Response Regulator Binder: Questions and Predictions, Round by Round

The target is a response regulator from Chloroflexota; the sequence may be one domain of it.

Target sequence: MDECDATVEQFGGRPVKVVYIEDNANNQRLLCRMLSKRNVEIELYDNAEDGYTAIHENQPDLIFMDVHLKTKTSGLDLVRQLRHDGVDTPIILVTIFNMMADKKRALEAGCNDFLMKPFEMAQLLNLVDQYAAAS

Starting binder, a 67-residue minibinder: NLRLNLEGVKLDPGGKKIARKIAREIVRTIDGFTEKYFFSFSSKDQEKILDVIDDLINILDDVEALQ

Computed backbone of the complex, before any changes:
Amino acid sequence: MDECDATVEQFGGRPVKVVYIEDNANNQRLLCRMLSKRNVEIELYDNAEDGYTAIHENQPDLIFMDVHLKTKTSGLDLVRQLRHDGVDTPIILVTIFNMMADKKRALEAGCNDFLMKPFEMAQLLNLVDQYAAAS
Amino acid sequence: NLRLNLEGVKLDPGGKKIARKIAREIVRTIDGFTEKYFFSFSSKDQEKILDVIDDLINILDDVEALQ
């Protein structure tokens, strides 16, 4: 009954809880559209402060973090603060990074991986599959 | 706000299967276009594209829900 076992896993249980911190409404809508291909419950925040609070209160399975938030607190500053608070949730940085030094700074801040704009749906969905299943 | 009124539409099971297949292929085409070109548009054009896509997906979801 190997097919039945795989099918049970594919039926999925509860949705993967995702927090997306992004101040561009078009990017928020685009990511939501792409994630509709997975069993995901997504919460959207347009600033670092509300995202920080939600992460502590709701304990998501995965965080997508835009590096260029228009608030005083940058995305990387938020990552550093979450890691100092002991939050171990996977954090994917969504960015236009082109340079290795920027990626190195992101990893040193505590990000787990990157999603470079422009990105394909397959890249996004592969990250969800990789990091949400690791719990 | 495009809407498709499917009340009173009667398709046999074969016709419903074909309609769902066509709807899925249209969704795949929309997704491919969006993936390839979205970031090259201005913010204003991106918003319009998303509005049109939302309307089309709602219509295609109605087709997929045909019993």

Every structure and every outcome below is computed, a forecast of how good the interface looks, and no experiment stands behind any of it.

Round 1. The starting binder is the current lead, and the model finds no settled position for it on the target, so its contacts can't be read. The swap is N58D, on the binder's helix 2, which trades a neutral amide for a negatively charged acid of similar size. Would N58D hurt how this binder is predicted to stick to the target? Prediction: No, likely no real effect. The variant has no settled position either, so the contacts can't say why the added charge makes so little difference. The starting binder stays the lead.

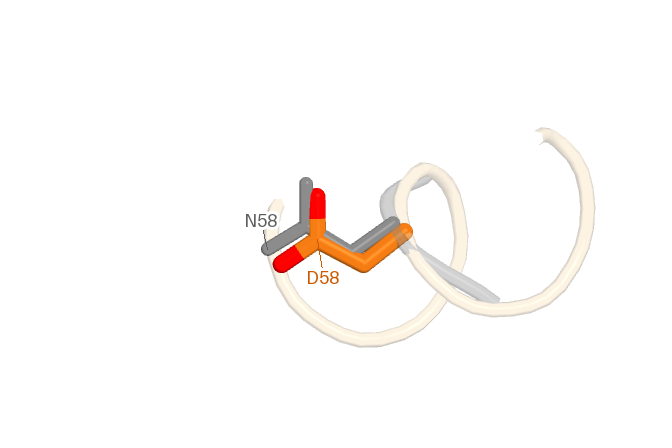
Close-up of N58D, with the old side chain in gray and the new one in orange; target residues would be blue, but none is close enough to be drawn. Dashes in these pictures mark polar contacts in a single prediction; the text goes by what most predictions agree on, which may be fewer bonds.

Round 2. Three swaps arrive together in the starting binder: D31N and F38M on helix 1, and L50A on helix 2. One removes a negative charge, one replaces an aromatic ring with a flexible chain, and one cuts a greasy side chain down to a stub. None of the old residues has a readable contact. Would this trio leave the binder binding the target any differently from the current lead? Prediction: Yes, more weakly, by a plain margin. There is still no settled position. The loss of greasy bulk at 38 and 50 may contribute, but the three swaps can't be told apart here. The lead is unchanged.

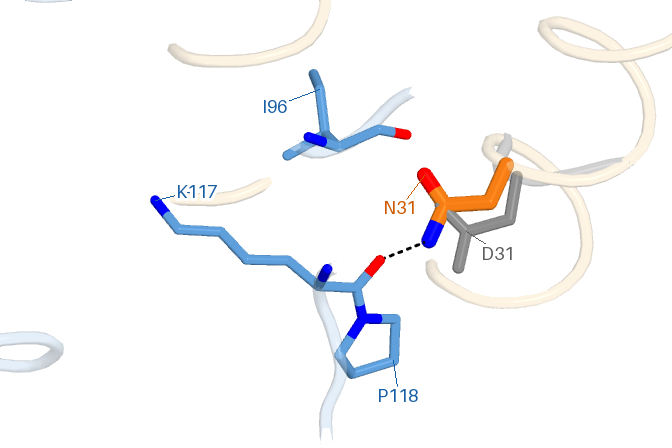
Close-up of D31N, with the old binder laid onto the new pose and target residues I96, K117 and P118 drawn.

Round 3. Q46E, on helix 2, keeps the side chain's size but turns a neutral amide into a negative acid. Q46 has no readable contact in the lead. Describe how the Q46E variant is predicted to bind the target compared with the current lead. Prediction: It binds more weakly. The new charge is the main chemical change, yet with no dependable placement before or after, its effect can't be traced to any target residue. The lead stays as it was.

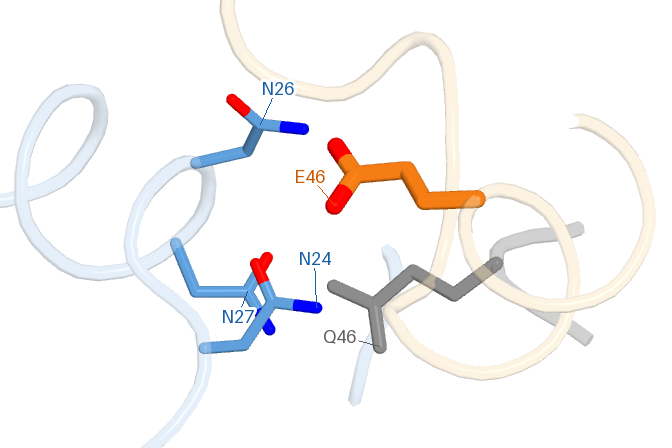
Close-up of Q46E, with the old binder laid onto the new pose and target residues N24, N26 and N27 drawn.

Round 4. Two swaps come together: F38D on helix 1, which puts a charged acid where an aromatic ring was, and E47R on helix 2, which reverses a charge from negative to positive. Neither old residue has a contact that can be read. Is the F38D, E47R variant predicted to bind the target more strongly? Prediction: No, it appears to bind more weakly. Losing a large greasy ring at 38 is a plausible cost, but E47R changes at the same time, so the blame can't be assigned. Neither swap is kept.

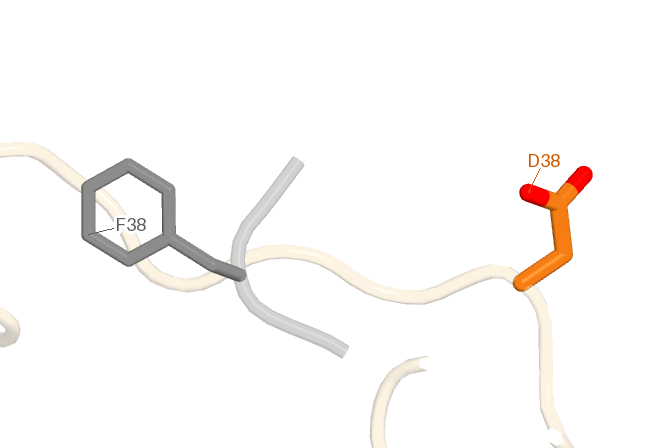
Close-up of F38D, with the old binder laid onto the new pose; no target residue is close enough to be drawn.

Round 5. Position 46 on helix 2 comes up again, this time as Q46I, which replaces the polar amide with a greasy, branched side chain. As before, the lead offers no contact to read at Q46. Would Q46I hurt how this binder is predicted to stick to the target? Prediction: Yes, it's predicted to hurt. Isoleucine can't form the side-chain hydrogen bonds that glutamine can, which may matter, though no contact confirms it. A charged and a greasy replacement have now both scored as losses here, and glutamine stays.

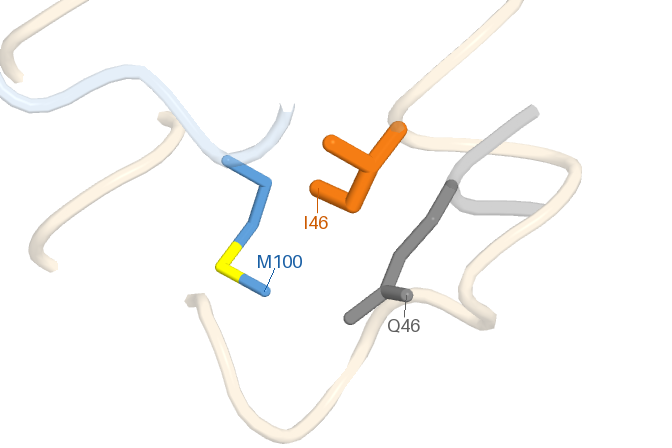
Close-up of Q46I, with the old binder laid onto the new pose and target residue M100 drawn.

Round 6. F39L, on helix 1, swaps an aromatic ring for a smaller greasy side chain. The lead still has no settled position, so what F39 touches is unknown. Would F39L leave the binder binding the target any differently from the current lead? Prediction: Yes, more weakly. Leucine is greasy too, so the likelier loss is the ring's size and flat shape, but that is inferred from chemistry rather than seen in a contact. The lead keeps F39.

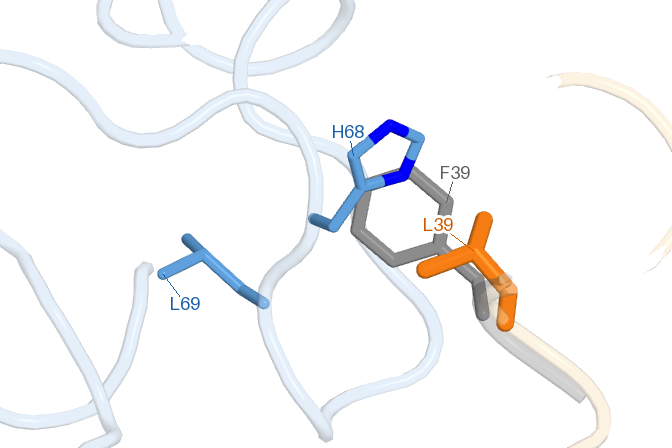
Close-up of F39L, with the old binder laid onto the new pose and target residues H68 and L69 drawn.

Round 7. F38M, on helix 1, is now made alone. Methionine is greasy and flexible but has no ring, and F38 has no readable contact in the lead. Describe how the F38M variant is predicted to bind the target compared with the current lead. Prediction: It binds more weakly. The model still can't place the binder, but this swap stands alone, so the loss belongs to it. An aromatic ring seems to be preferred at 38. The starting binder remains the lead.

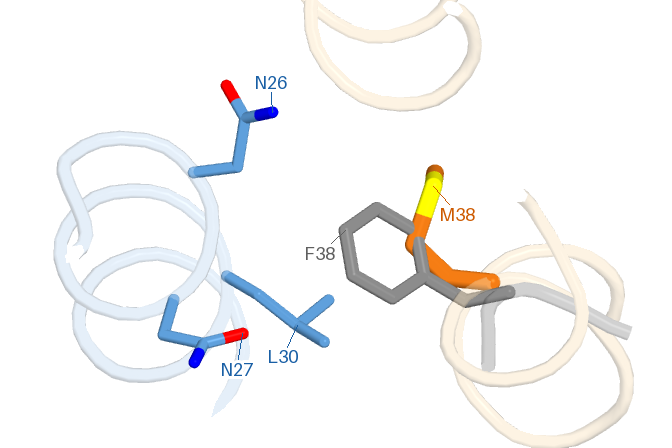
Close-up of F38M, with target residues N26, N27 and L30 drawn.

Round 8. E35D, on helix 1, keeps the negative charge but shortens the side chain. E35 has no readable contact in the lead. Is the E35D variant predicted to bind the target more strongly? Prediction: Yes, it appears to bind more strongly, and it becomes the current lead. Contacts can now be read: D35 sits against the target's E120 and M121, and its side chain hydrogen-bonds to the backbone of M121. Its charge is also close to that of E120, which should repel it, so the shorter acid probably gains from its fit rather than from its charge.

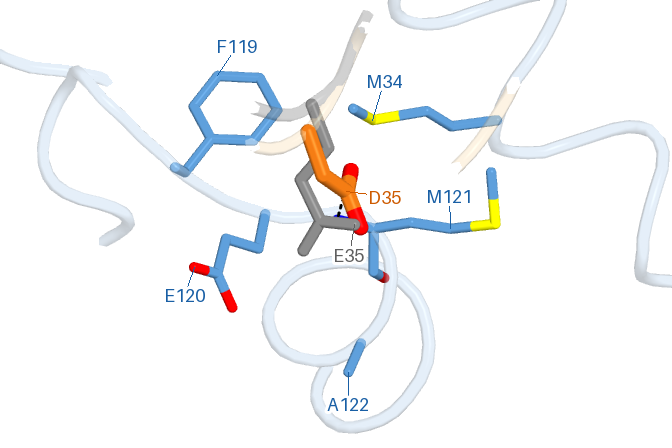
Close-up of E35D, with target residues M34, F119, E120, M121 and A122 drawn.

Round 9. V27E, on helix 1, puts a long, negatively charged side chain in place of a small greasy one. In the lead, V27 makes only slight contact with the target's R33 and K37, both positively charged. Would V27E hurt how this binder is predicted to stick to the target? Prediction: No, it should help, actually. E27 forms a salt bridge with K37, and opposite charges meeting is the likely reason for the gain. The lead now carries E35D and V27E.

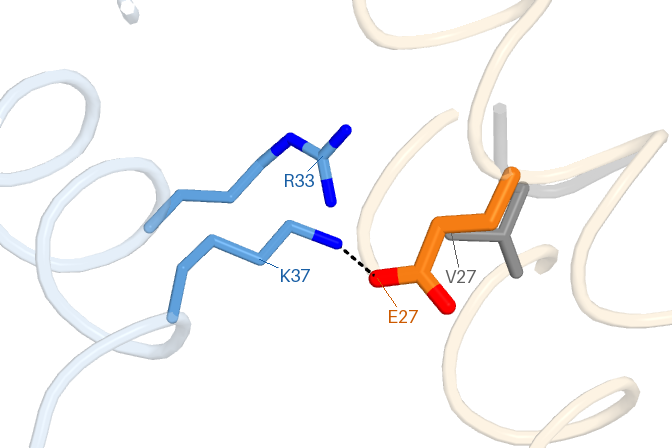
Close-up of V27E, with target residues R33 and K37 drawn.

Round 10. Y37F, on helix 1, removes only the hydroxyl group from an aromatic ring. Y37 has no steady contact with the target in the lead. Would Y37F leave the binder binding the target any differently from the current lead? Prediction: Yes, more weakly. F37 has no steady contact either, and the one change nearby looks favorable, with the binder's T34 now resting against the target's L30. The contacts don't explain this loss. Y37 stays.

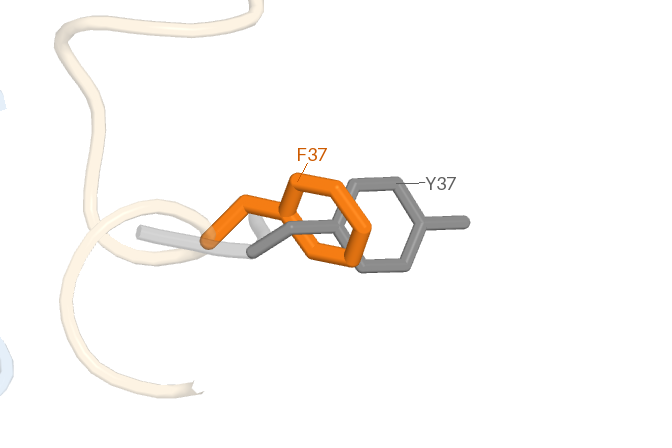
Close-up of Y37F, with no target residue close enough to be drawn.

Round 11. F39M, on helix 1, once more takes the ring away from position 39. In the lead, F39 lies against four target residues: L30, K117, P118 and F119. Describe how the F39M variant is predicted to bind the target compared with the current lead. Prediction: It binds far more weakly. M39 keeps only P118. A slim, flexible chain probably can't cover the surface that a broad ring does, which agrees with the loss from leucine in round 6. The lead keeps F39.

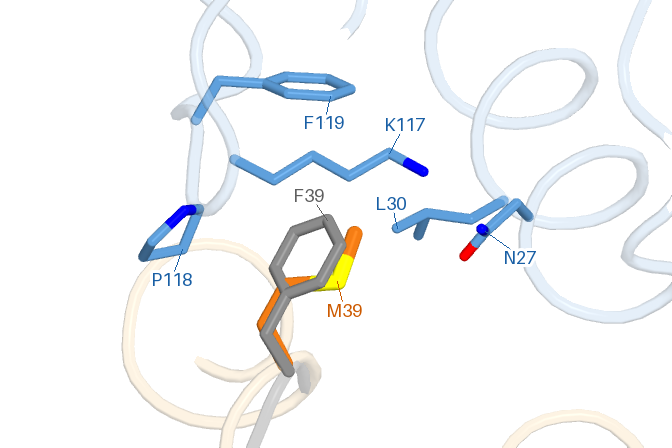
Close-up of F39M, with target residues N27, L30, K117, P118 and F119 drawn.

Round 12. I53S, on helix 2, swaps a greasy side chain for a small polar one. I53 packs against the target's R33 in the lead. Is the I53S variant predicted to bind the target more strongly? Prediction: No, it appears to bind more weakly. S53 does hydrogen-bond to R33, and the binder's F38 picks up contact with N26, yet the design still loses ground. The greasy bulk of isoleucine is probably worth more here than one new polar contact. I53 stays.

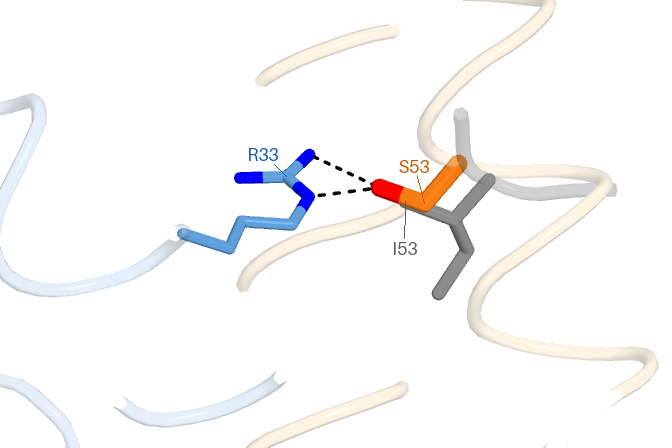
Close-up of I53S, with target residue R33 drawn.

Round 13. I30Q, on helix 1, replaces a greasy side chain with a polar one of roughly similar size. I30 has only a slight contact with the target's R33. Would I30Q hurt how this binder is predicted to stick to the target? Prediction: Yes, it's predicted to hurt, and by a large margin. The model no longer finds a settled position at all. So slight a contact can't account for so large a drop, and the cause stays open. The lead is unchanged.

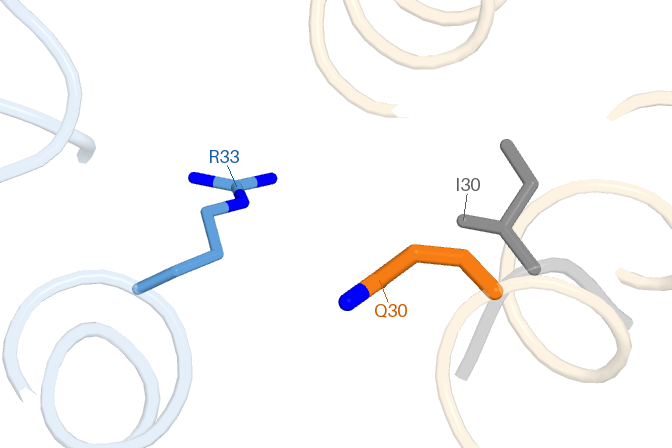
Close-up of I30Q, with target residue R33 drawn.

Round 14. F38L, on helix 1, trades the ring for a smaller greasy side chain. F38 now has a readable contact in the lead, against the target's L30. Would F38L leave the binder binding the target any differently from the current lead? Prediction: Yes, far more weakly, with the settled position lost. Leucine is still greasy, so the missing aromatic ring is the likely cost, in line with the loss from methionine in round 7. F38 stays.

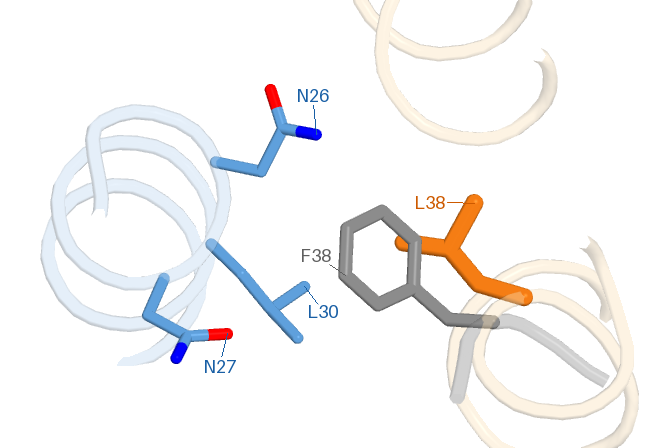
Close-up of F38L, with target residues N26, N27 and L30 drawn.

Round 15. Three swaps come together: Y37K on helix 1, F41S in the loop between the helices, and E47K on helix 2. In the lead, Y37 and F41 have no steady contact with the target, and E47 only brushes N26 and R29. Describe how the Y37K, F41S, E47K variant is predicted to bind the target compared with the current lead. Prediction: It binds more strongly, and all three swaps are carried forward. The new residues themselves touch no more than the old ones did, but the whole binder shifts. E27 loses its salt bridge with K37, and the binder's D31 gives up salt bridges with R33 and K37. D31 now packs against E120, close to its like charge, and its side chain hydrogen-bonds to the backbone of M121. These contacts don't explain the gain, and no single swap can claim it.

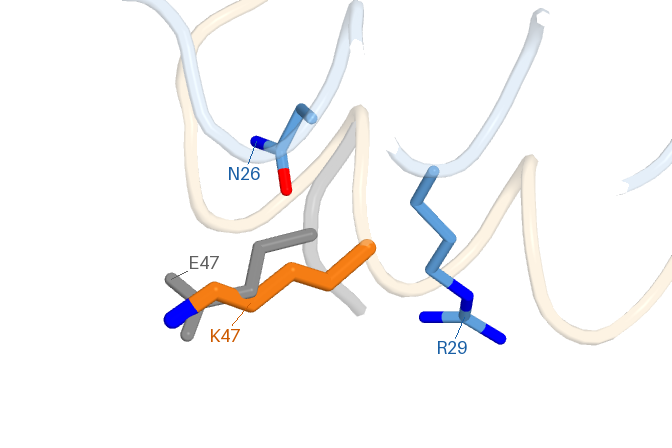
Close-up of E47K, with target residues N26 and R29 drawn.

Round 16. Two swaps on helix 1 come together: D31N, which removes a negative charge, and K37F, which puts a ring where a charged chain was. In the lead, D31 has the E120 and M121 contacts just described, while K37 touches nothing steadily. Is the D31N, K37F variant predicted to bind the target more strongly? Prediction: Yes, it appears to bind more strongly, and it becomes the current lead. N31 still packs against E120 without the like charge, though its hydrogen bond to M121 is gone. F37 packs on N26 and L30. F38 gains K117, P118 and F119, while F39 loses L30 and K117, and T34 loses L30. Less repulsion and more greasy contact may both help, but the two swaps aren't separated.

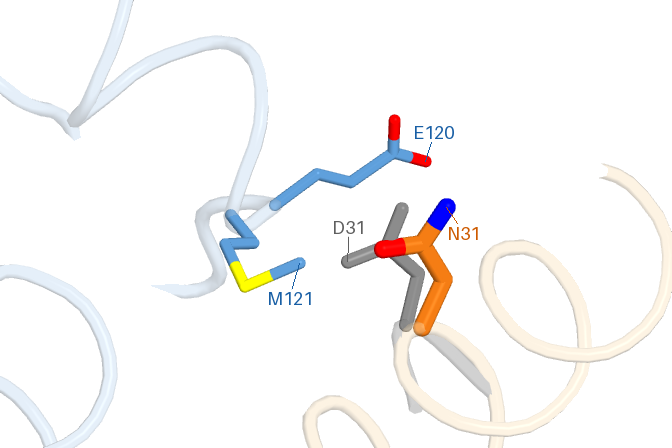
Close-up of D31N, with target residues E120 and M121 drawn.

Round 17. I57N, on helix 2, exchanges a greasy side chain for a polar amide. In the lead, I57 packs against four target residues: R33, M34, K37 and M121. Would I57N hurt how this binder is predicted to stick to the target? Prediction: Yes, it's predicted to hurt badly. N57 keeps only R33, and the binder's I53 loses its contact with L30. A new salt bridge between the binder's D61 and R33 doesn't make up for it. Losing greasy contact is the likely reason. I57 stays.

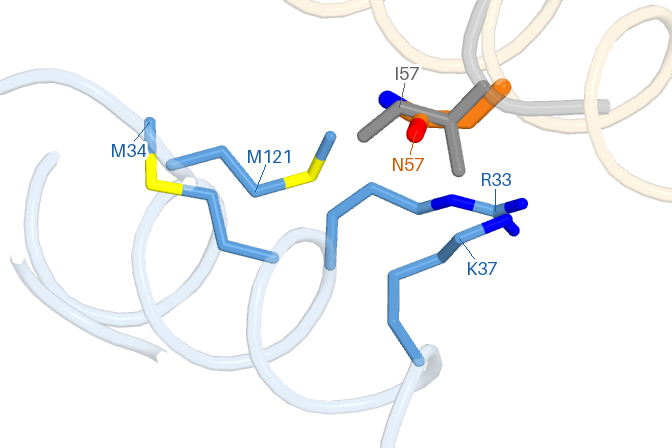
Close-up of I57N, with target residues R33, M34, K37 and M121 drawn.

Round 18. D35R, on helix 1, reverses the charge at position 35 and lengthens the side chain. Since the binder shifted, D35 has only a faint contact with the target's P118. Would D35R leave the binder binding the target any differently from the current lead? Prediction: No, essentially no differently. R35 has no steady contact, so little was there to lose, which probably explains the flat result. The lead keeps D35.

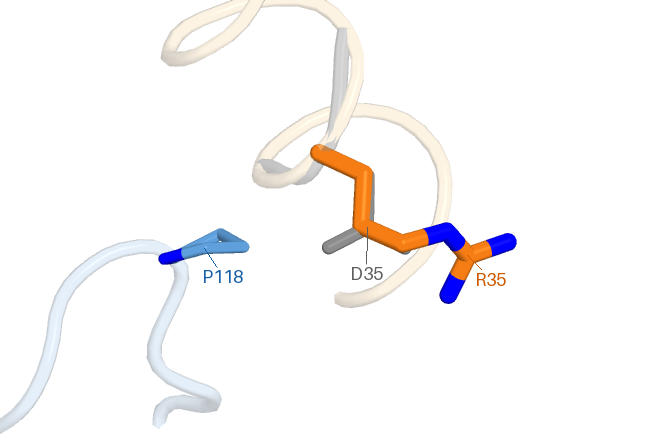
Close-up of D35R, with target residue P118 drawn.

Round 19. Two neighbors on helix 2 change together: L50A, which strips away greasy bulk, and D51E, which lengthens an acid but keeps its charge. In the lead, L50 packs against the target's N26, R29 and L30, and D51 forms a salt bridge with R29. Describe how the L50A, D51E variant is predicted to bind the target compared with the current lead. Prediction: It binds far more weakly, and the settled position is lost. Alanine is probably too small to fill leucine's place, but the pair can't be separated. Neither swap is kept.

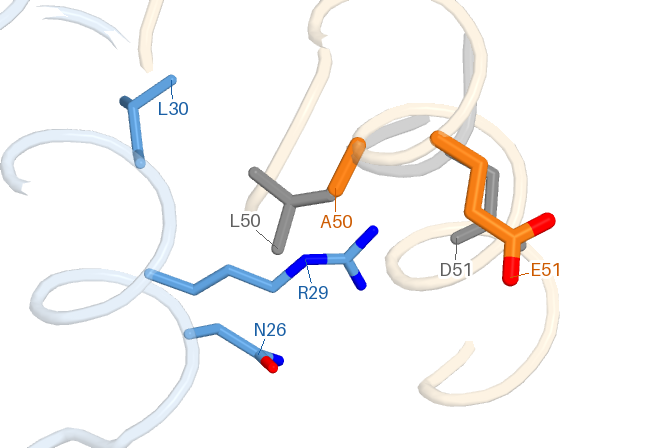
Close-up of L50A and D51E, with the variant laid onto the earlier design's pose and target residues N26, R29 and L30 drawn.

The best design overall is the one from round 16, predicted to be far better than the starting binder, with an interface the model now places confidently.

Final binder: NLRLNLEGVKLDPGGKKIARKIAREIERTINGFTDKFFFSSSSKDQKKILDVIDDLINILDDVEALQ

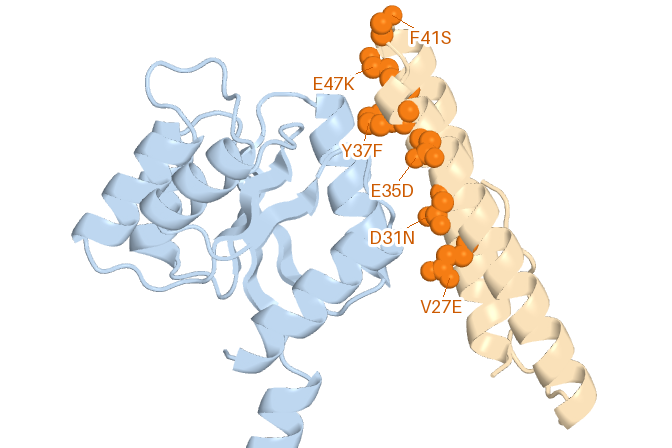
The whole final complex, with the target in pale blue, the binder in pale orange, and the side chains that differ from the start shown as orange spheres.

What does this target want from a binder? The predictions favor two helices set against the target's helix residues N26 to K37 and its nearby stretch K117 to M121.

On helix 1, they favor an aromatic ring at 38, where methionine and leucine each lose on their own. F38 ends up against L30, K117, P118 and F119. Position 39 also favored its ring in earlier poses, though F39 has no listed contact in the final one. F37 touches N26 and L30 in the final design, but the same residue lost in round 10, before the binder shifted, so its value seems to depend on the pose. Near the acidic E120, a neutral N31 looks sensible, though it was never tested alone.

On helix 2, greasy side chains suit 53 and 57, where polar swaps lose. L50 probably belongs with them, but both of its losses came in combinations. Q46 contacts N26 and hydrogen-bonds to it, and both the acid and the greasy replacement lost there, although in poses that couldn't be read. Acids suit the target's positive patch: D51 pairs with R29, D54 with R33, and D61 and E64 with K37.

What to avoid, on these predictions, is trimming or polarizing the greasy contacts, giving up the ring at 38, or counting on one new polar contact to repay lost bulk. Position 35 tolerates a reversed charge in the final pose, so effort is better spent elsewhere.